User: A glutamate on one helix of a bacterial HEPN domain-containing protein is hydrogen-bonded by three consecutive residues of an antibody Fv. What else does this target want from a binder?

Target: MEDKYYSELVLIRMERAAELLKDAEELLINGSYKSANNRAYYAIEKAINALLIDKHIETKTHNGALKMFNVEYVRVENAYFTDEDYRLIAKAEQIRSVSDYDDFYVASKEETKKQVENAQYLIDKIKAYFHYEKN

Starting Fv: VH: EVQLVQSGAEVKKPGESLKISCKGSGYDFPVHYIGWVRQMPGKGLEWMGIIFPVAMIKRYSPSFQGQVTISADKSITTAYLQWSSLKASDTAMYYCARASRKSYTRLDHWGQGTLVTVSS VL: DIVMTQTPLSSPVTLGQPASISCRSSQSLLDILGFTELYWLQQRPGQPPRLLIYEVSNRASGVPDRFSGSGAGTDFTLKISRVEAEDVGVYYCMQGSEYPPTFGGGTKVEIK

A model of the two together, with the target as the first chain:
């Protein structure tokens, strides 16, 4: 049952996204800003993967997933997602990358709070997409 | 033709509640963001927040978070801006605006405005 | 929040002459994907705002070609090549590159 398999994967990815977002919120509260940025992006990535899995699309890189999201969900007629949604994902990945790999990057509370808020917004919007699309 | 028609001018006293409306027509209301913009007398424009009616997803500017409530009723294609307790400093013109589907900051159609006057 | 600063505050202009309005942002509006969400709005006396320009230089539907936008990074300009009586009003720049969107203080264009 290939359709049941993909439906189960979508649910698993969205559950993982919710767990990671909760982790990001806790890390922000505790002052672990780089870790919060990491968890916020990973939460978004899981939700984006759920959208791609729903269309049976596989990607191997962050850039490939972002490109396919733009093509399949933003650059379509009567799109549910906007250019800002696409840009928020790209920014979250950039901030995650500098948080993970730039020894001189200093994550601020204010910027990290914005990233966690952006992740909450995107995940809520993706959850609503699945309810909107399935009805 | 795309239209946004706002409710009429209001004269209120401090402490009173108020809910003003913005009715959209001529387009697919649920899938366009609606933004609210304040203009205090003799002043410039201030972004208050947005709503995506199909999902009921809201974002407020930080200075308006907790000060107002933005909502929508898809069944009558209407967005709302609401205060639980008005202050004199809430005296202003309030505009609703529809965003393009491509960008929620591209406000391509505007309502006529609702003047709210709060005075003793 | 990104601060948007407009100059001049007032621009009295002779009919048929050009007008130029400057807008400066407190940080670059160029996003990581190479887009710049800079808007110009017109508010005629007693009317709601109207979208003139989006993405720095694109005219919105129904906007005459005497209006043009330009700029990059932190510095942006709206030009009116030949001011007409109907162009009287207040012009606002707005950024949409970072939430919340923010407006400039406005520039009043008037006929002298």
């Amino acid at each position: 049952m290939e359709d049941k398999y993909y439906s189960e994967l979508v649910l698993i990815r969205m559950e993982r996204a919710a767990e990671l977002l909760k982790d990001a919120e806790e890390l922000l509260i505790n002052g672990s800003y780089k870790s919060a940025n990491n968890r916020a992006y990973y939460a978004i990535e899981k939700a984006i993967n759920a959208l791609l899995i729903d269309k049976h699309i596989e990607t191997k890189t962050h850039n490939g997933a972002l490109k396919m999201f733009n093509v399949e969900y933003v650059r379509v007629e009567n799109a549910y997602f906007t250019d800002e949604d696409y840009r928020l994902i790209a920014k979250a990945e950039q901030i995650r990358s500098v948080s993970d790999y730039d020894d001189f990057y200093v994550a601020s509370k204010e910027e990290t709070k914005k990233q966690v808020e952006n992740a909450q917004y995107l995940i809520d919007k993706i959850k609503a997409y699945f309810h909107y699309e399935k009805n | 033709e795309v239209q946004l028609v706002q409710s009429g001018a209001e004269v209120k006293k401090p402490g009173e509640s108020l809910k003003i409306s913005c009715k959209g027509s001529g387009y697919d209301f649920p899938v366009h963001y609606i933004g609210w913009v304040r203009q205090m007398p003799g002043k410039g424009l201030e972004w208050m927040g947005i709503i995506f009616p199909v999902a009921m997803i809201k974002r407020y500017s930080p200075s308006f978070q907790g000060q107002v409530t933005i909502s929508a009723d898809k069944s009558i294609t209407t967005a709302y801006l609401q205060w639980s307790s008005l202050k004199a400093s809430d005296t202003a013109m309030y505009y609703c605006a529809r965003a393009s589907r491509k960008s929620y900051t591209r406000l391509d159609h505007w309502g006529q405005g609702t003047l709210v006057t709060v005075s003793s | 929040d990104i601060v948007m600063t407009q100059t001049p505050l007032s621009s009295p202009v002779t009919l048929g002459q050009p007008a130029s309005i400057s807008c400066r942002s407190s940080q670059s509006l160029l996003d990581i994907l190479g887009f710049t969400e800079l808007y110009w709005l017109q508010q005629r006396p007693g009317q709601p705002p109207r979208l003139l320009i989006y993405e720095v230089s694109n005219r919105a539907s129904g906007v005459p070609d005497r209006f043009s936008g330009s700029g990059a990074g932190t510095d942006f300009t709206l030009k009116i090549s030949r001011v007409e009586a109907e162009d009287v009003g207040v012009y606002y720049c707005m950024q949409g590159s970072e939430y919340p969107p923010t407006f400039g203080g406005g520039t009043k264009v008037e006929i002298k």

Model: That residue is the target's Glu84, held by CDR-H3. These binders have been neither made nor assayed, so all structures and binding effects are predictions. HC and LC mark the binder's heavy and light chains, each numbered sequentially. The baseline is the best design so far.

User: Is the HC F52D variant an improvement over the starting baseline?

Model: No, it is predicted to be a large step backward. HC Phe52, in CDR-H2, rests against the target's Tyr80 and Lys125, and with aspartate there the complex cannot be modelled reliably. A short, charged side chain probably cannot replace the ring's nonpolar packing.

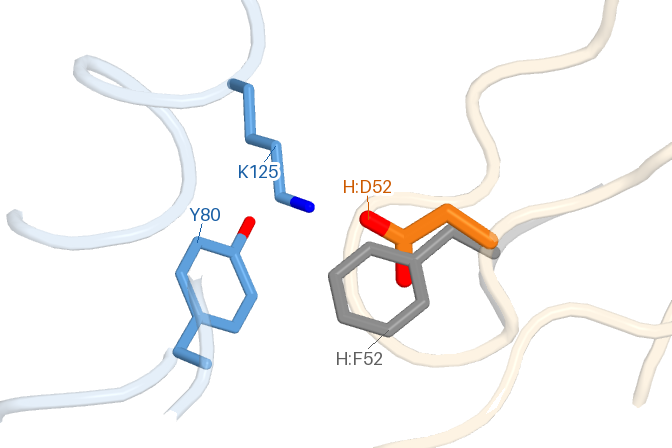
HC F52D beside target Tyr80 and Lys125, with the old side chain gray, the new one orange and target residues blue. The close-ups each come from a single predicted structure, whose polar contacts are dashed; the text follows the consensus of the predictions, so the two can differ.

User: Does the Fv bind better with HC Y33D?

Model: No, predicted binding is far worse. HC Tyr33, in CDR-H1, hydrogen-bonds to the target's Tyr121 and Lys125, whereas the aspartate variant has no dependable placement. Aspartate can accept hydrogen bonds, but it plausibly falls short of these partners and brings a charge that is costly to bury.

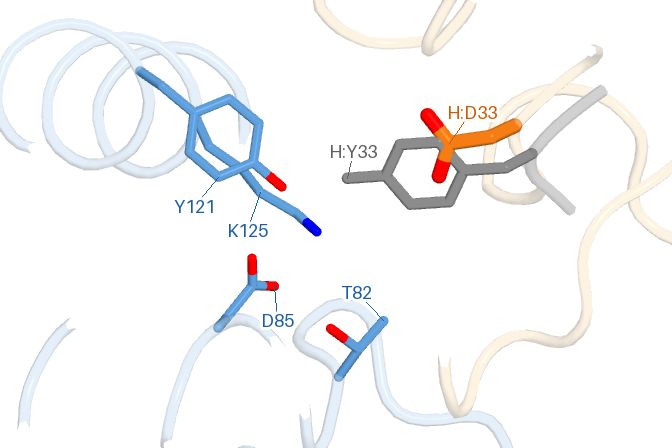
HC Y33D with target Thr82, Asp85, Tyr121 and Lys125.

User: Were the binder to carry HC R101G, how would it fare?

Model: Likely worse than the baseline. HC Arg101, in CDR-H3, lies against the target's Asn78 and hydrogen-bonds to the loop backbone at Asn78 and Ala79. Glycine only grazes Ala79 and Thr82, so the lost hold on that loop is a reasonable explanation.

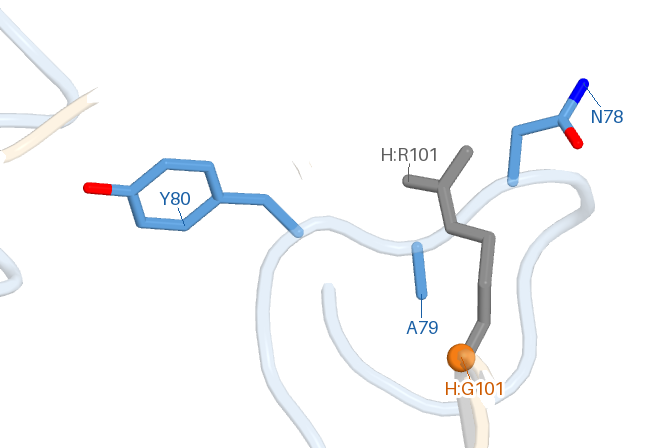
HC R101G with target Asn78, Ala79 and Tyr80.

User: Is LC E37Y a gain-of-affinity substitution?

Model: Yes, predicted affinity improves, and it enters the baseline. LC Glu37, in CDR-L1, forms a salt bridge with the target's Arg87. Tyrosine instead packs against the target's Asp83 and hydrogen-bonds to it, while the backbone of LC Ser97 gains a hydrogen bond to Arg87. A neutral hydrogen-bond donor may suit the neighbourhood of Asp83 better than another acid.

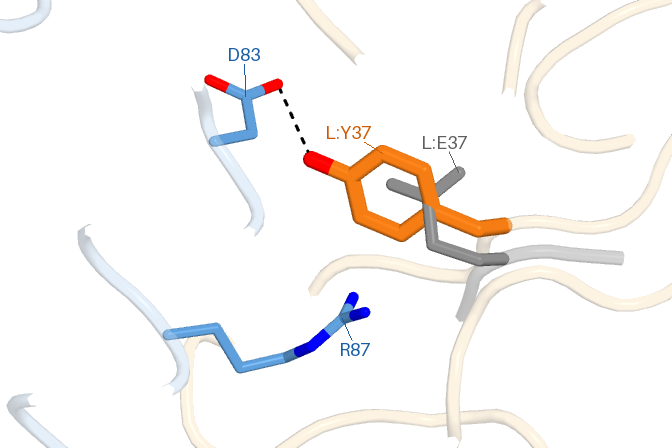
LC E37Y with target Asp83 and Arg87.

User: True or false: HC V31Y strengthens binding.

Model: True, modelled binding improves, and this substitution is kept too. HC Val31, in CDR-H1, touches the target's Tyr132. Tyrosine reaches Tyr80 and Glu133 instead, hydrogen-bonding to the latter. Elsewhere, LC Leu33 gains contact with target Ala90, but HC Val54 loses Tyr132 and LC Tyr37 loses Asp83. The ring's reach and hydroxyl seem to outweigh those losses.

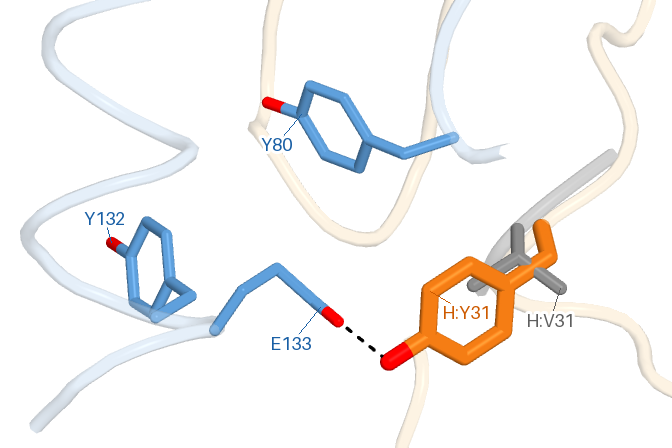
HC V31Y with target Tyr80, Tyr132 and Glu133.

User: Is the HC K102T variant an improvement over the baseline?

Model: No, it is predicted to be on par. HC Lys102, in CDR-H3, shares a backbone-to-backbone hydrogen bond with the target's Asp83 and sits near the target's Arg75, which is also positive. Threonine keeps the bond and removes the charge, suggesting that any repulsion costs little.

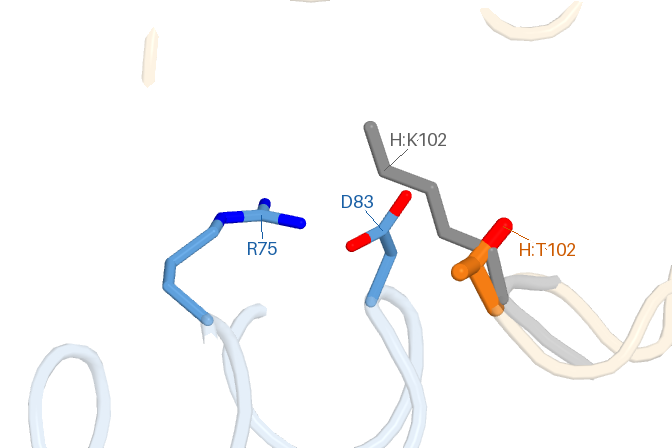
HC K102T with target Arg75 and Asp83.

User: Does the Fv bind better with LC E98D?

Model: No, computed binding is about the same. In the baseline, LC Glu98 of CDR-L3 forms salt bridges with the target's Lys91 and Lys114. Aspartate keeps both, presumably because the flexible lysines adjust to a shorter acid.

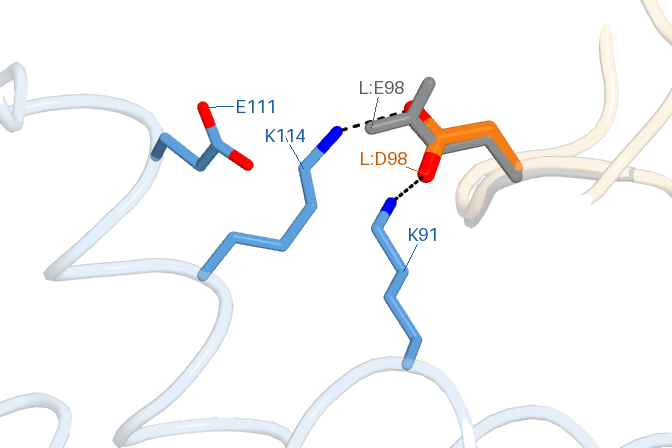
LC E98D with target Lys91, Glu111 and Lys114.

User: How would a binder carrying HC K102R fare?

Model: Likely on par with the baseline. Arginine retains lysine's backbone bond to target Asp83 and adds a salt bridge there. It also packs against target Val74 and hydrogen-bonds to its backbone, while remaining near Arg75. The extra contacts bring no evident benefit.

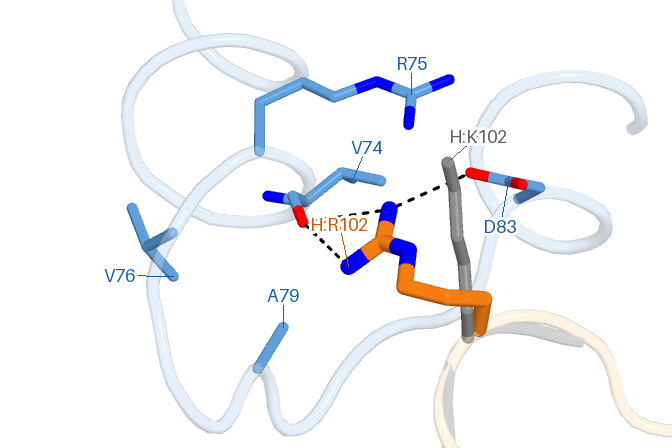
HC K102R with target Val74, Arg75, Val76, Ala79 and Asp83.

User: Is HC K102H a gain-of-affinity substitution?

Model: No, predicted affinity is unchanged, so lysine stays. Histidine avoids the like-charge pairing with target Arg75 and preserves the backbone bond to Asp83. Lysine, threonine, arginine and histidine all make that bond, which suggests that the main chain does the work here.

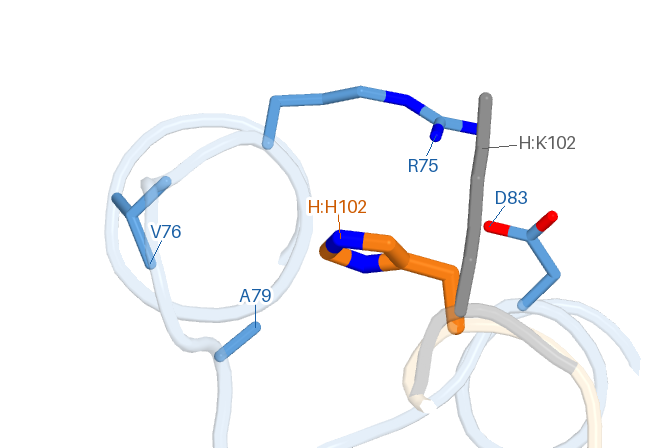
HC K102H with target Arg75, Val76, Ala79 and Asp83.

User: True or false: HC Y104R strengthens binding.

Model: False; predicted binding gets much weaker. HC Tyr104, in CDR-H3, packs against target Glu84 and hydrogen-bonds to it through the backbone. Arginine keeps both contacts, adding a salt bridge to target Asp85 and a hydrogen bond to Tyr121. However, its charge lands near target Lys125, and HC Thr105 loses its backbone bond to Glu84. Repulsion and a loosened grip on Glu84 may cost more than the additions return.

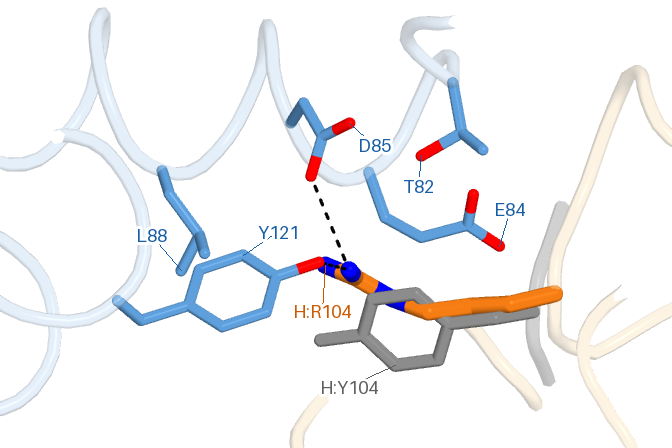
HC Y104R with target Thr82, Glu84, Asp85, Leu88 and Tyr121.

User: Does the LC D31S variant improve on the baseline?

Model: No, the prediction puts them level, and aspartate stays. LC Asp31, in CDR-L1, forms a salt bridge with target Arg87, which serine hardly reaches. Other contacts shift in both directions: LC Ile32 loses target Gln94, for example, while HC Lys102 gains a salt bridge to Asp83. The bridge to Arg87 appears either dispensable or compensated.

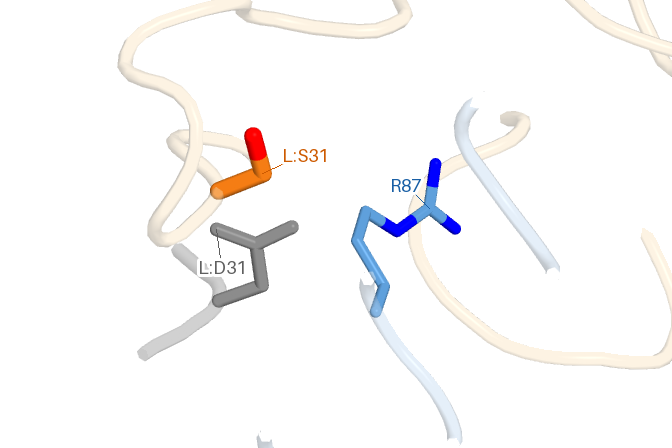
LC D31S with target Arg87.

User: Does the Fv bind better with HC S103H?

Model: No, it is expected to bind far worse. HC Ser103, in CDR-H3, hydrogen-bonds to target Glu84, and the histidine variant yields no trustworthy bound arrangement. A small hydroxyl probably fits where an imidazole ring would crowd the loop around the glutamate.

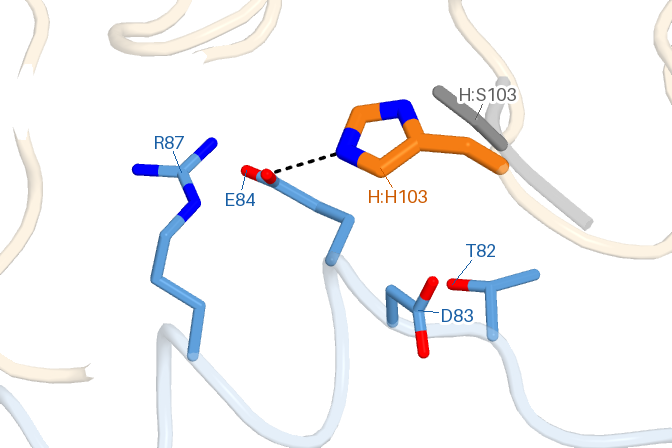
HC S103H with target Thr82, Asp83, Glu84 and Arg87.

User: Were the binder to carry HC F52W, how would it compare?

Model: Likely worse than the baseline. Tryptophan meets target Tyr80 and Lys125 as phenylalanine does, and HC Val54 regains Tyr132, but LC Ile32 and LC Leu33 lose target Gln94 and Ala90, respectively. The larger ring may shift how the Fv sits. Together with the heavier penalty for aspartate, this suggests that both nonpolar character and size matter.

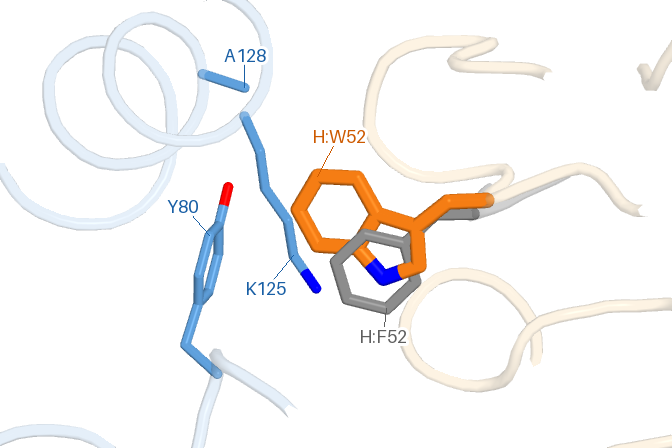
HC F52W with target Tyr80, Lys125 and Ala128.

User: Is LC Y99E a gain-of-affinity substitution?

Model: Yes, computed affinity improves, making this variant the baseline. LC Tyr99, in CDR-L3, only brushes target Lys114, and glutamate has no consistent target contact. Elsewhere, HC Val54 picks up target Tyr132, LC Ile32 picks up Arg87, and HC Lys102 forms a salt bridge with Asp83. Meanwhile LC Leu33 loses target Ala90, LC Tyr37 loses Arg87, and LC Glu98 loses its bridge to Lys91. These mixed changes do not explain the gain.

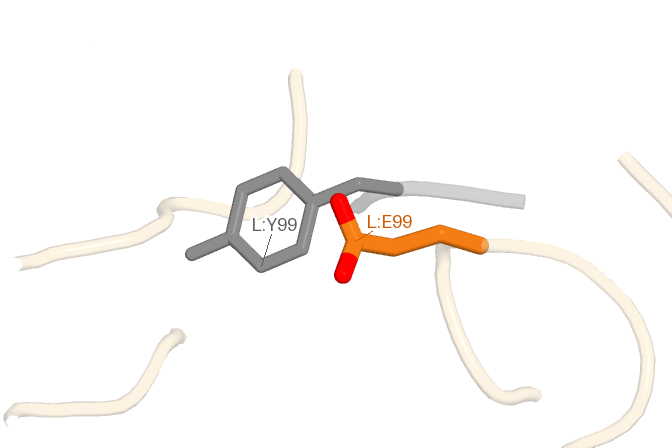
LC Y99E, with no target residue near enough to draw.

User: True or false: HC Y33A strengthens binding.

Model: False; modelled binding gets weaker. In this baseline, HC Tyr33 rests on target Thr82 as well as hydrogen-bonding to Tyr121 and Lys125. Alanine maintains none of this. HC Phe52 picks up Thr82, but both it and HC Tyr31 lose target Tyr80. Since aspartate also does poorly, the position seems to need tyrosine's reach, perhaps partly to support the neighbouring rings.

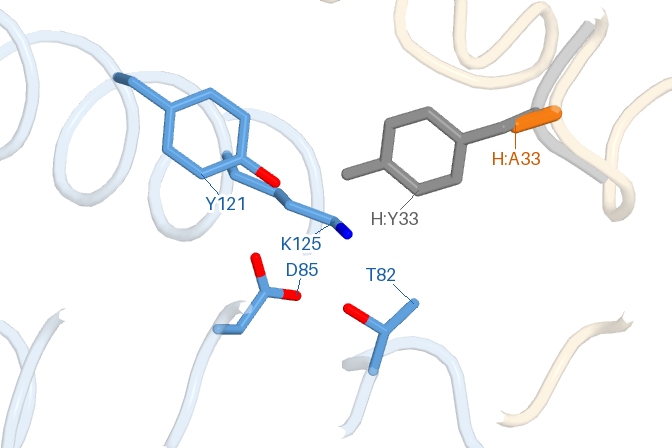
HC Y33A with target Thr82, Asp85, Tyr121 and Lys125.

User: Is the LC F35K variant an improvement over the baseline?

Model: No, it is predicted to be on par and is not kept. LC Phe35, in CDR-L1, makes only glancing contact with target Arg75. Lysine puts a like charge near that arginine, and LC Leu33 loses target Asp83. The position is probably too peripheral to matter much.

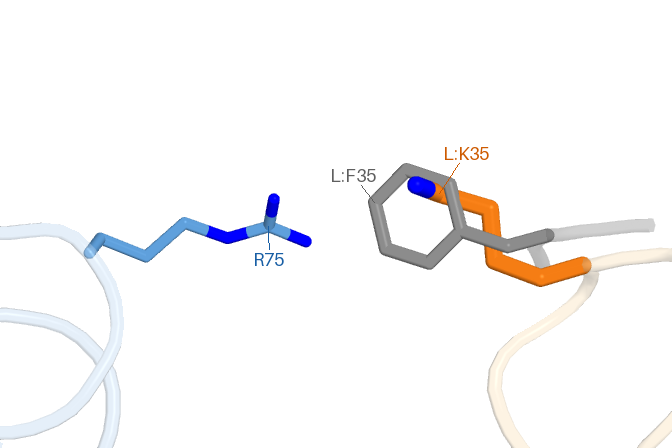
LC F35K with target Arg75.

User: Does the Fv bind better with LC L33V?

Model: No, expected binding is about the same, so leucine stays. LC Leu33, in CDR-L1, lies against target Asp83, Tyr86 and Arg87. The shorter valine retains only Tyr86, while HC Tyr104 gains contact with target Thr82. A smaller hydrophobic side chain apparently suffices.

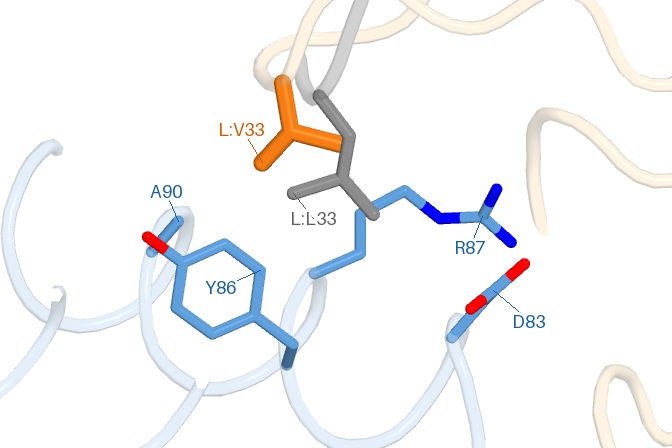
LC L33V with target Asp83, Tyr86, Arg87 and Ala90.

User: Which design comes out best overall?

Model: The one combining LC E37Y, HC V31Y and LC Y99E, which is predicted to bind far better than the starting Fv. Its interface is modelled with confidence and again includes the hydrogen bond from LC Tyr37 to target Asp83.

Its sequence: VH: EVQLVQSGAEVKKPGESLKISCKGSGYDFPYHYIGWVRQMPGKGLEWMGIIFPVAMIKRYSPSFQGQVTISADKSITTAYLQWSSLKASDTAMYYCARASRKSYTRLDHWGQGTLVTVSS VL: DIVMTQTPLSSPVTLGQPASISCRSSQSLLDILGFTYLYWLQQRPGQPPRLLIYEVSNRASGVPDRFSGSGAGTDFTLKISRVEAEDVGVYYCMQGSEEPPTFGGGTKVEIK

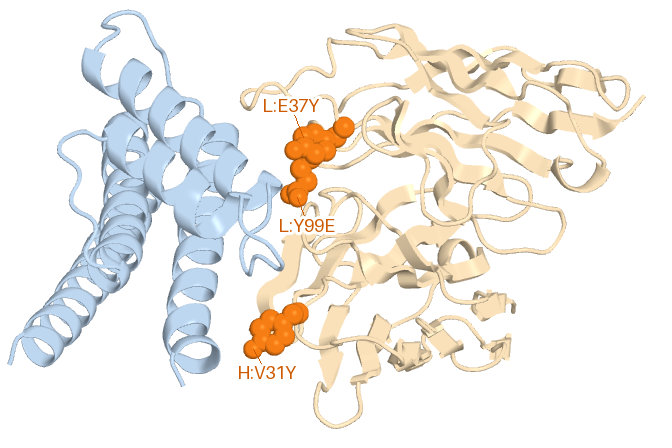
The whole final complex, with the target pale blue, the binder pale orange and the side chains from LC E37Y, HC V31Y and LC Y99E as orange spheres.

User: So what does this target want from a binder?

Model: The predictions favor an undisturbed CDR-H3 around target Glu84, with a small hydroxyl at HC 103, tyrosine at HC 104 and the hydrogen bonds of HC Thr105. Nearby, arginine at HC 101 holds the target's loop backbone. They also favor aromatics over the target's Tyr80, Tyr121 and Lys125: tyrosine at HC 33, phenylalanine at HC 52, and a tyrosine at HC 31 that reaches target Glu133 too.

On the light chain, they favor tyrosine at LC 37, beside target Asp83, and glutamate at LC 99, for reasons that remain unclear. HC 102 and LC 31, 33, 35 and 98 tolerate the substitutions tried without benefiting from them.

The predictions argue against short or acidic replacements for the rings at HC 33 and 52, extra bulk at HC 52 or 103, removing the side chain at HC 101, and arginine at HC 104, even though it adds a salt bridge.